# Substitutions in a minibinder against a SAV-6107-like HEPN domain-containing protein

The target is a SAV-6107-like HEPN domain-containing protein from Corynebacterium; the chain used here may be one domain of it.

Target sequence: MTSQVISATTKFNHTADVSRARHQKLLDSAVLLVEQAREQFRTGEDVRAFELAYMAGLRLAGARVALSPVERKRRKPSSAWGQLALVDAEAERWAQRFQQFSGIRRDIDLGQAVEVSQLQVISLIKLVSEFLAEVSSVALVARSAA

Starting minibinder, 87 residues: MTVKEVYEKLLEEYEGLPDNPPPGTRKKIKDIGKRAIDEAPNVEDKEVKDKLFDLGLDMMAAEGDNFKNSEDMEKLKEKLLELIDKL

The structures here are computed models, and each verdict on binding comes from predicted interface scores, not from measured affinities.

## Lys34Tyr + Pro41Arg

As a result of Lys34Tyr + Pro41Arg, predicted affinity toward the target was lost, by a clear but not drastic margin. Both positions lie on the binder's helix 2, close to the target's Arg42. Lys34 had made only slight contact with it, whereas Tyr34 hydrogen-bonded to its backbone. Pro41 had packed against Arg42; Arg41 still did, but brought a second positive charge alongside. Elsewhere, the binder's Asp38 gained a salt bridge with Arg42, and Asp50 lost its backbone hydrogen bond to the target's Arg38. Repulsion between the two arginines may have contributed, though the pair cannot show which substitution cost more. The starting design remained the best so far.

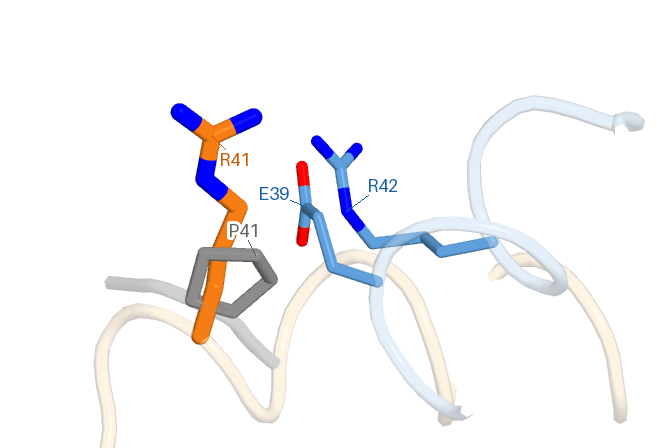
Close-up of Pro41Arg with Glu39 and Arg42 of the target; the old side chain is gray, the new one orange and the target's residues blue. Each close-up shows one of several predicted models, with close polar atoms joined by dashes; only those that persist from model to model count as bonds in the text.

## Glu47Ala + Asp58Ser + Gly64Ser

The mutant Glu47Ala + Asp58Ser + Gly64Ser behaved as an improved binder in the predictions. On helix 3, Asp58 had formed a salt bridge with the target's Lys126; Ser58 replaced it with a hydrogen bond, a polar link without the charge. Neither Glu47, also on helix 3, nor Gly64, in the loop that follows, had a steady target contact, and their replacements made none here. The backbone hydrogen bond from the binder's Asp50 to Arg38 was lost again. These contacts do not explain the gain, and the three substitutions cannot be ranked against one another. All three were carried forward in the new best design.

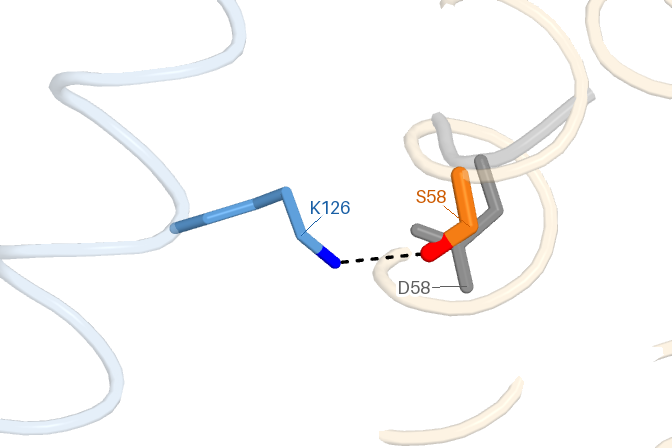
Close-up of Asp58Ser with Lys126 of the target.

## Asp54Ser + Leu57Ile + Ala61Leu

The effect of Asp54Ser + Leu57Ile + Ala61Leu on predicted binding was strongly negative. All three residues sit on helix 3. In the best design so far, Asp54 formed a salt bridge with the target's Lys126, Leu57 packed against Phe41, Ile122, Ile125 and Lys126, and Ala61 lightly touched Leu119 and Ile122. The model found no reliable placement for the mutant, so its new contacts cannot be read. Losing the acid that paired with Lys126 is one plausible cost, but the changes at 57 and 61 came with it. None was kept.

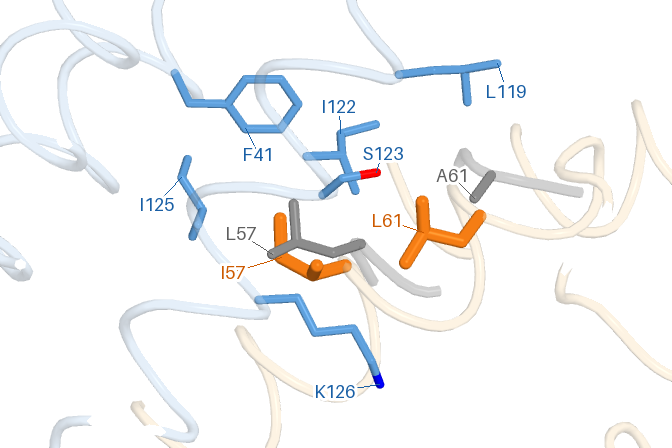
Close-up of Leu57Ile and Ala61Leu with Phe41, Leu119, Ile122, Ser123, Ile125 and Lys126 of the target.

## Lys27Glu + Ala61Gln

As a result of Lys27Glu + Ala61Gln, predicted affinity toward the target was lost, again to a moderate degree. Lys27, on helix 2, had no steady contact with the target, and neither did Glu27. On helix 3, the small Ala61 had only grazed the target's Leu119 and Ile122, while the longer Gln61 packed against both and against Lys126. The visible contacts therefore grew while the prediction worsened, and they do not explain the result. The best design so far kept Lys27 and Ala61.

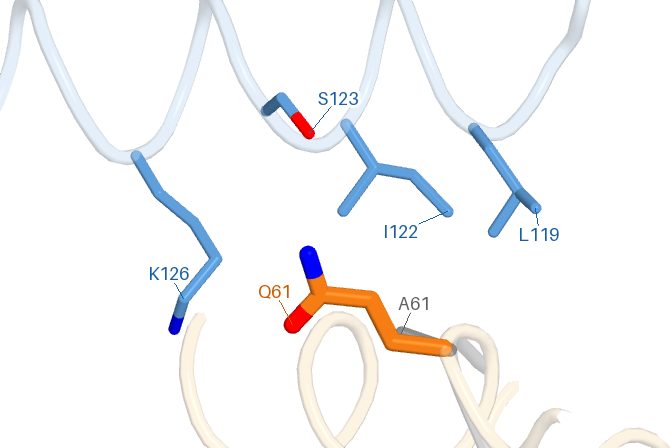
Close-up of Ala61Gln with Leu119, Ile122, Ser123 and Lys126 of the target.

## Lys30Leu + Ile37Val + Phe53Ile

The mutant Lys30Leu + Ile37Val + Phe53Ile behaved as a badly compromised binder in the predictions. It also settled in a different pose, so its contacts moved wholesale. On helix 2, Lys30 had hydrogen-bonded to the target's Gln118, but Leu30 packed on Glu130; Ile37 had packed on Phe41 and Arg42, but Val37 lay against Lys126. On helix 3, Phe53 had covered Arg38, while Ile53 met Ile122. One possible reason is that, without the aromatic ring over Arg38, the original pose was no longer favored. The three changes cannot be separated, and all were dropped.

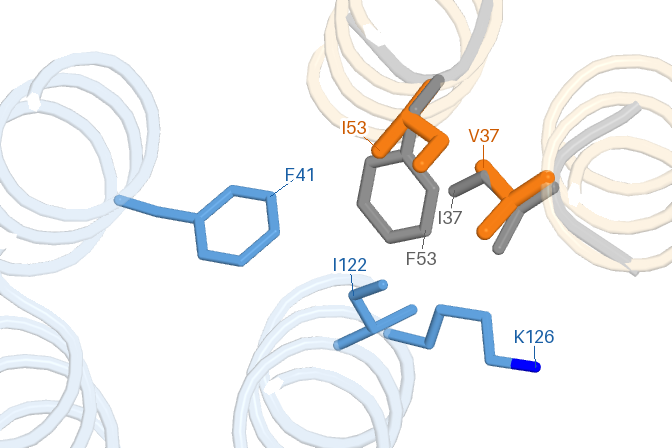
Close-up of Phe53Ile and Ile37Val, with the old binder laid onto the new pose and Phe41, Ile122 and Lys126 of the target.

## Asp38Tyr + Asp54Lys + Ala61Glu

The effect of Asp38Tyr + Asp54Lys + Ala61Glu on predicted binding was strongly negative. Two acids were lost at once: Asp38 on helix 2, which had formed a salt bridge with the target's Arg42, and Asp54 on helix 3, which had done the same with Lys126. Ala61, also on helix 3, had made only light contact with Leu119 and Ile122. No trustworthy pose emerged for the mutant. A lysine at 54 would probably have set like charges against each other at Lys126, though the other two changes may share the blame. The best design so far stood.

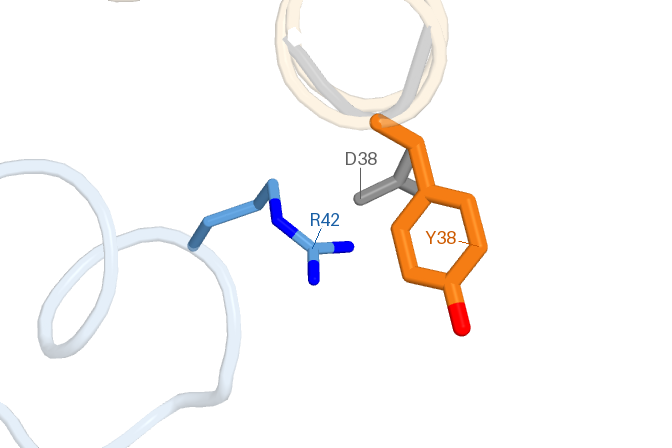
Close-up of Asp38Tyr, with the mutant laid onto the earlier design's pose and Arg42 of the target.

## Ile37Phe + Pro41Arg

As a result of Ile37Phe + Pro41Arg, predicted affinity toward the target was neither gained nor lost. Both residues are on helix 2. Ile37 had packed on the target's Phe41 and Arg42; the larger, aromatic Phe37 kept both and added Arg38. Arg41 again packed on Arg42 while placing a like charge beside it. Asp38 of the binder now packed on Arg42, but on helix 3 Lys46 lost its salt bridge with the target's Glu35, and Asp50 no longer packed on Arg38. The wider reach of Phe37 may have offset these costs. With no gain to justify it, the mutant was not adopted.

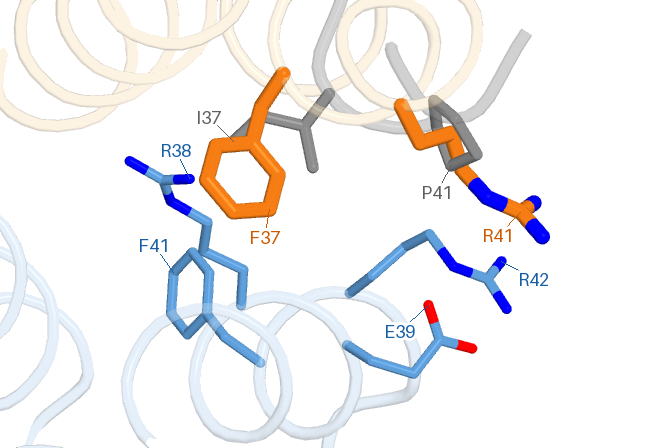
Close-up of Ile37Phe and Pro41Arg with Arg38, Glu39, Phe41 and Arg42 of the target.

## Lys30Gln + Phe53Ile

The mutant Lys30Gln + Phe53Ile behaved as a severely compromised binder in the predictions. Lys30 on helix 2 had hydrogen-bonded to the target's Gln118, and Phe53 on helix 3 had packed on Arg38. The replacements could not be placed with confidence. Gln30 is still polar and could in principle hydrogen-bond, so the loss of the aromatic ring at 53 is the likelier cause, although the pair does not prove it. Lys30 and Phe53 stayed.

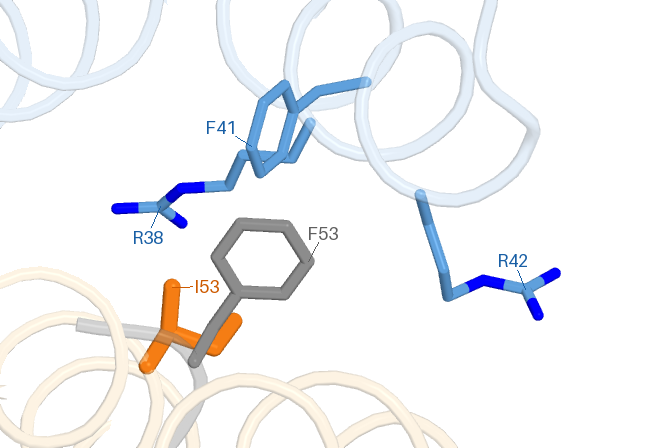
Close-up of Phe53Ile with Arg38, Phe41 and Arg42 of the target.

## Lys46Arg + Phe53Val + Ser58Asn

The effect of Lys46Arg + Phe53Val + Ser58Asn on predicted binding was strongly negative. All three positions are on helix 3. Lys46 had formed a salt bridge with the target's Glu35 while sitting near the like-charged Arg38, Phe53 had packed on Arg38, and Ser58 had hydrogen-bonded to Lys126. The model gave no dependable view of the new contacts. Arg46 keeps the positive charge and Asn58 remains polar, so the sharpest chemical change was from aromatic Phe53 to the smaller Val53, and this may have mattered most. The best design so far was unchanged.

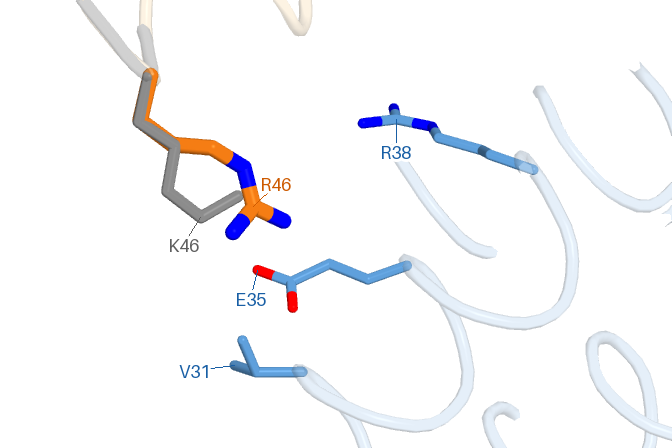
Close-up of Lys46Arg, with the mutant laid onto the earlier design's pose and Val31, Glu35 and Arg38 of the target.

## Asp50Gln + Leu57Tyr

As a result of Asp50Gln + Leu57Tyr, predicted affinity toward the target was lost by a wide margin. On helix 3, Asp50 had both packed on the target's Arg38 and formed a salt bridge with it, while Leu57 had packed on Phe41, Ile122, Ile125 and Lys126. The mutant's pose was too uncertain to interpret. Glutamine has no charge with which to replace the salt bridge, a plausible part of the loss, but the bulkier, more polar Tyr57 may have been just as harmful. Neither substitution was retained.

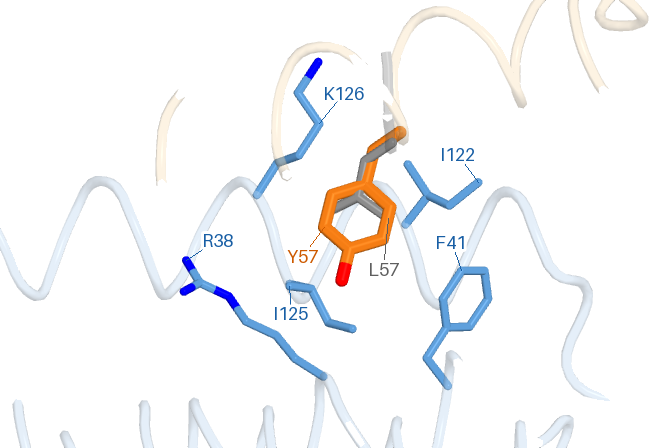
Close-up of Leu57Tyr with Arg38, Phe41, Ile122, Ile125 and Lys126 of the target.

## Asp50Trp + Asp54Trp + Leu57Val

The mutant Asp50Trp + Asp54Trp + Leu57Val behaved as a severely compromised binder in the predictions. On helix 3, Asp50 had paired with the target's Arg38 and Asp54 with Lys126, each through a salt bridge, and Leu57 had packed on Phe41, Ile122, Ile125 and Lys126. What replaced these contacts is unclear, since the mutant had no reliable pose. Exchanging two acids for uncharged tryptophans probably left both basic target residues without their partners; the contribution of the shorter Val57 cannot be separated. All three original residues remained.

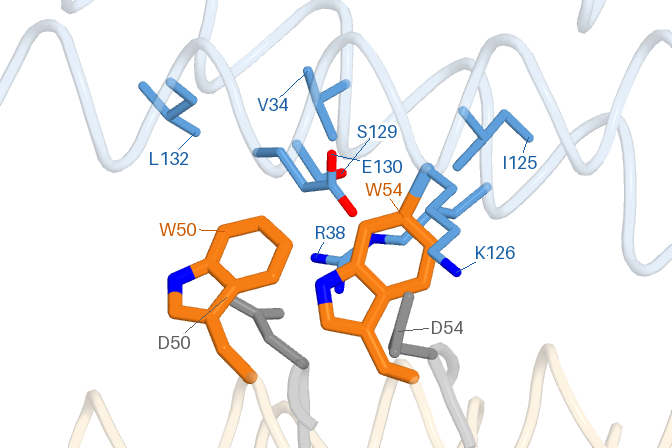
Close-up of Asp50Trp and Asp54Trp with Val34, Arg38, Ile125, Lys126, Ser129, Glu130 and Leu132 of the target.

## Ile37Tyr + Ser58Glu

The effect of Ile37Tyr + Ser58Glu on predicted binding was strongly negative. On helix 2, Tyr37 kept Ile37's packing on the target's Phe41 and Arg42, added Arg38, and hydrogen-bonded to the backbone of Arg38. On helix 3, Ser58 had hydrogen-bonded to Lys126, but Glu58, despite its opposite charge, scarcely met it. Pro41 stopped packing on Arg42, Lys46 lost its salt bridge with Glu35, and Asp50 no longer packed on Arg38. The last two losses also occurred in the neutral Ile37Phe + Pro41Arg mutant, so they are not a sufficient explanation. The weakened link to Lys126 may be part of it. Ile37 and Ser58 were kept.

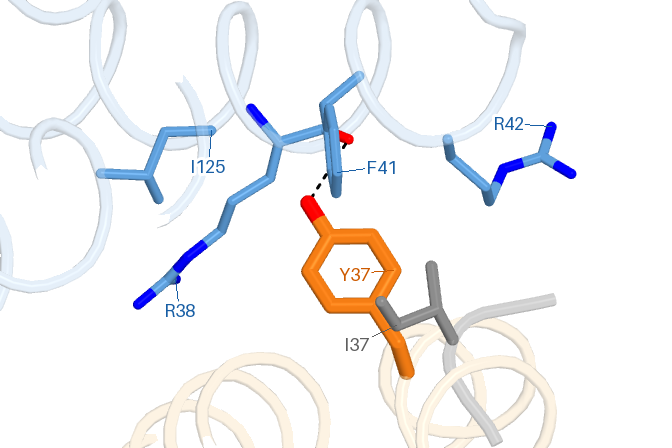
Close-up of Ile37Tyr with Arg38, Phe41, Arg42 and Ile125 of the target.

## Ala61Gln + Glu63Val

As a result of Ala61Gln + Glu63Val, predicted affinity toward the target was gained. Both positions are on helix 3. Ala61 had only brushed the target's Leu119 and Ile122; Gln61 packed on Ile122 and Lys126. Glu63 had made no steady contact, whereas Val63 packed on Leu119. Replacing a charged side chain with a nonpolar one beside a leucine is a plausible source of the gain. Gln61 had appeared earlier in a mutant that fared worse, so it cannot be credited on its own. Both substitutions were carried forward, making this the best design so far.

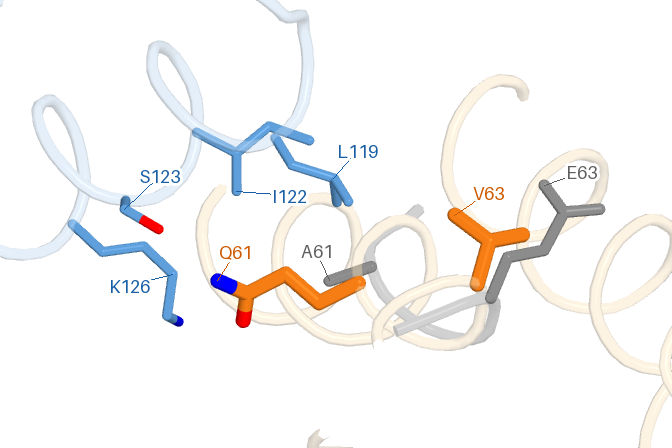
Close-up of Ala61Gln and Glu63Val with Leu119, Ile122, Ser123 and Lys126 of the target.

## Ala47Glu + Met60Phe + Ser64Ile

The mutant Ala47Glu + Met60Phe + Ser64Ile behaved as a severely compromised binder in the predictions. Residue 47, on helix 3, touched nothing steadily before or after. Also on helix 3, Met60 had packed on the target's Phe41 and Ile122, and Phe60 added Gln118. In the loop, Ser64 had packed on Leu119, but Ile64 shifted to Gln118. Meanwhile Lys30 lost its hydrogen bond to Gln118, Val63 lost Leu119, and the binder's Lys79 came near the like-charged Lys126, although Asp38 gained a salt bridge with Arg42. The bulkier side chains may have crowded out their neighbors' contacts. The substitutions were discarded.

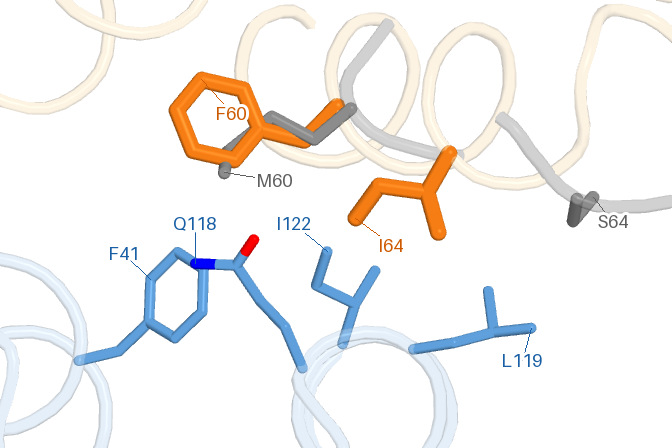
Close-up of Met60Phe and Ser64Ile with Phe41, Gln118, Leu119 and Ile122 of the target.

## Phe53Arg + Val63Leu

The effect of Phe53Arg + Val63Leu on predicted binding was strongly negative. On helix 3, Phe53 had packed on the target's Arg38 and Val63 on Leu119. The mutant's own contacts could not be established. Leu63 is still nonpolar, so the more drastic change was at 53, where an aromatic ring gave way to a positive charge facing a basic patch. That is the likelier cause, though not an isolated one. Phe53 and Val63 stayed in place.

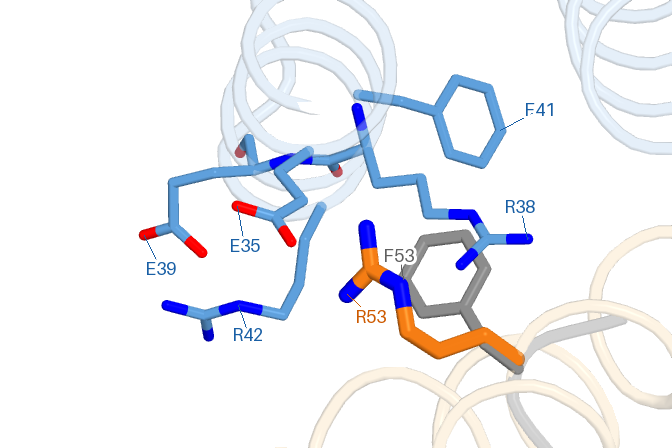
Close-up of Phe53Arg, with the mutant laid onto the earlier design's pose and Glu35, Arg38, Glu39, Phe41 and Arg42 of the target.

## Ile37Glu + Phe53Asp

As a result of Ile37Glu + Phe53Asp, predicted affinity toward the target was lost by a wide margin. Ile37 on helix 2 had packed on the target's Phe41 and Arg42, and Phe53 on helix 3 had packed on Arg38. Both became acids, nominally suited to the nearby arginines, yet no confident arrangement resulted. The inference is that opposite charge does not make up for lost nonpolar and aromatic surface at these positions, at least when both change together. The best design so far was unaltered.

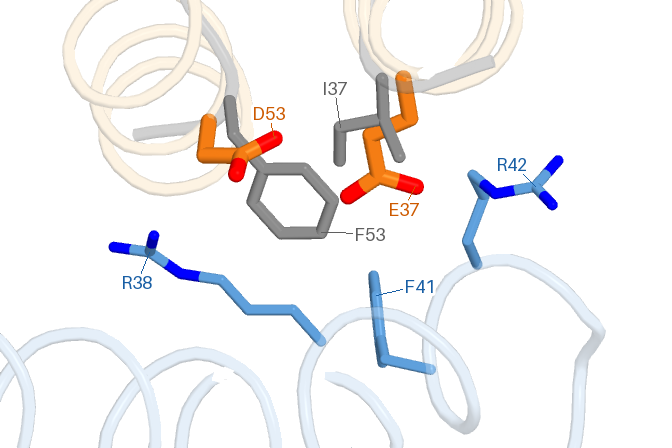
Close-up of Phe53Asp and Ile37Glu, with the mutant laid onto the earlier design's pose and Arg38, Phe41 and Arg42 of the target.

## Pro41Ala + Ser58Ala

The mutant Pro41Ala + Ser58Ala behaved as a severely compromised binder in the predictions. On helix 2, Ala41 still packed on the target's Arg42, as Pro41 had. On helix 3, Ser58 had hydrogen-bonded to Lys126, while Ala58 only skimmed it. Asp54 swapped its salt bridge with Lys126 for one with Arg38, and Gln61 gained a hydrogen bond to Lys126. Alanine cannot make the side-chain hydrogen bond that serine can, so poorer pairing of Lys126 may underlie the loss. Pro41 and Ser58 were retained.

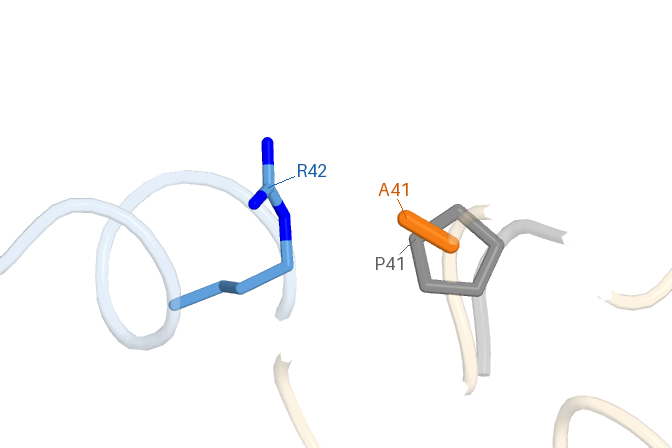
Close-up of Pro41Ala with Arg42 of the target.

## Lys30Tyr + Phe53Glu

The effect of Lys30Tyr + Phe53Glu on predicted binding was strongly negative. Lys30 on helix 2 had hydrogen-bonded to the target's Gln118, and Phe53 on helix 3 had packed on Arg38. The model could not position the mutant convincingly. Glu53 could in principle attract Arg38, but it lacks the aromatic surface of phenylalanine, which probably counted for more. Tyr30 may also have contributed. Neither change was accepted.

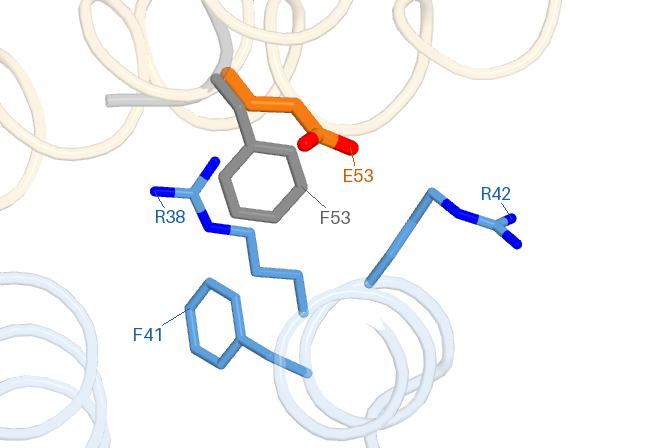
Close-up of Phe53Glu with Arg38, Phe41 and Arg42 of the target.

## Ile37Asp + Asp50Trp

As a result of Ile37Asp + Asp50Trp, predicted affinity toward the target was lost by a wide margin. On helix 2, Ile37 had packed on the target's Phe41 and Arg42, which the short, charged Asp37 hardly reached. On helix 3, Asp50 had formed a salt bridge with Arg38; Trp50 packed on Val34, Arg38 and Leu132 instead. The added aromatic contact evidently did not compensate, perhaps because both the nonpolar packing at 37 and the charge pairing at 50 were gone. The previous best was left standing.

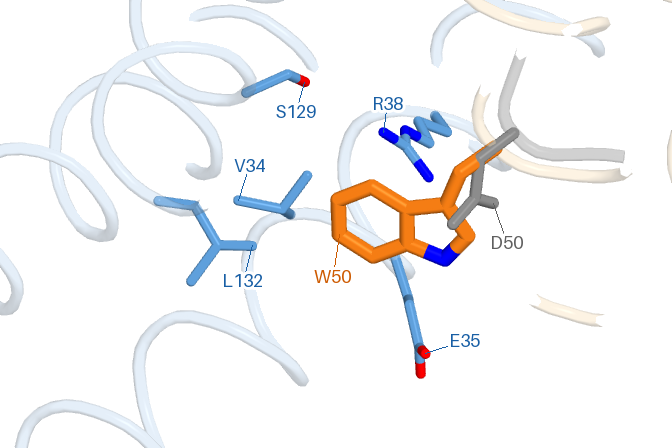
Close-up of Asp50Trp with Val34, Glu35, Arg38, Ser129 and Leu132 of the target.

## The final design

The overall best was the Ala61Gln + Glu63Val mutant, which also carries Glu47Ala, Asp58Ser and Gly64Ser. It is predicted to bind better than the starting design.

Final binder sequence: MTVKEVYEKLLEEYEGLPDNPPPGTRKKIKDIGKRAIDEAPNVEDKAVKDKLFDLGLSMMQAVSDNFKNSEDMEKLKEKLLELIDKL

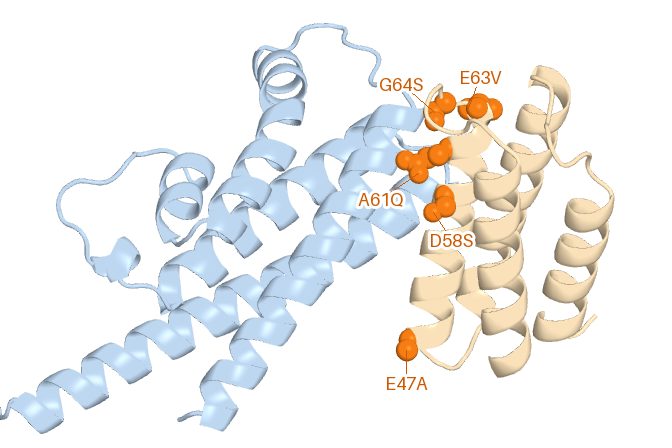
The whole final complex, with the target pale blue, the binder pale orange and the side chains that differ from the start shown as orange spheres.

## What this target wants from a binder

The predictions favor a binder that presents two helices to a surface mixing basic and nonpolar residues. No substitution was tested alone, so each lesson is provisional.

The firmest concerns Phe53, over the target's Arg38: Ile, Val, Arg, Asp and Glu all accompanied large predicted losses. An aromatic residue is favored there, and neither charge nor a smaller nonpolar side chain replaced it. Leu57, set among Phe41, Ile122, Ile125 and Lys126, likewise looks best left alone, since Ile, Val and Tyr all came with large losses. Position 37 favors a nonpolar side chain against Phe41 and Arg42. Ile served well and Phe was tolerated, while Asp, Glu and Tyr appeared only in much weaker mutants, as did Val.

Acids suit positions 50 and 54, where they pair with Arg38 and Lys126; every mutant that removed either one fell sharply. At 58, Ser is favored for its hydrogen bond to Lys126, with Asp, Glu, Asn and Ala all found in poorer designs. Lys30, bonded to Gln118, and Lys46, paired with Glu35, are worth keeping, though their own importance was never isolated.

Near Leu119, Val63 and Ser64 appear suitable, and Gln61 works in that setting, though not in every one. What to avoid is extra positive charge facing the target's basic residues, bulk at 60 and 64, and the assumption that more contacts mean better predicted binding.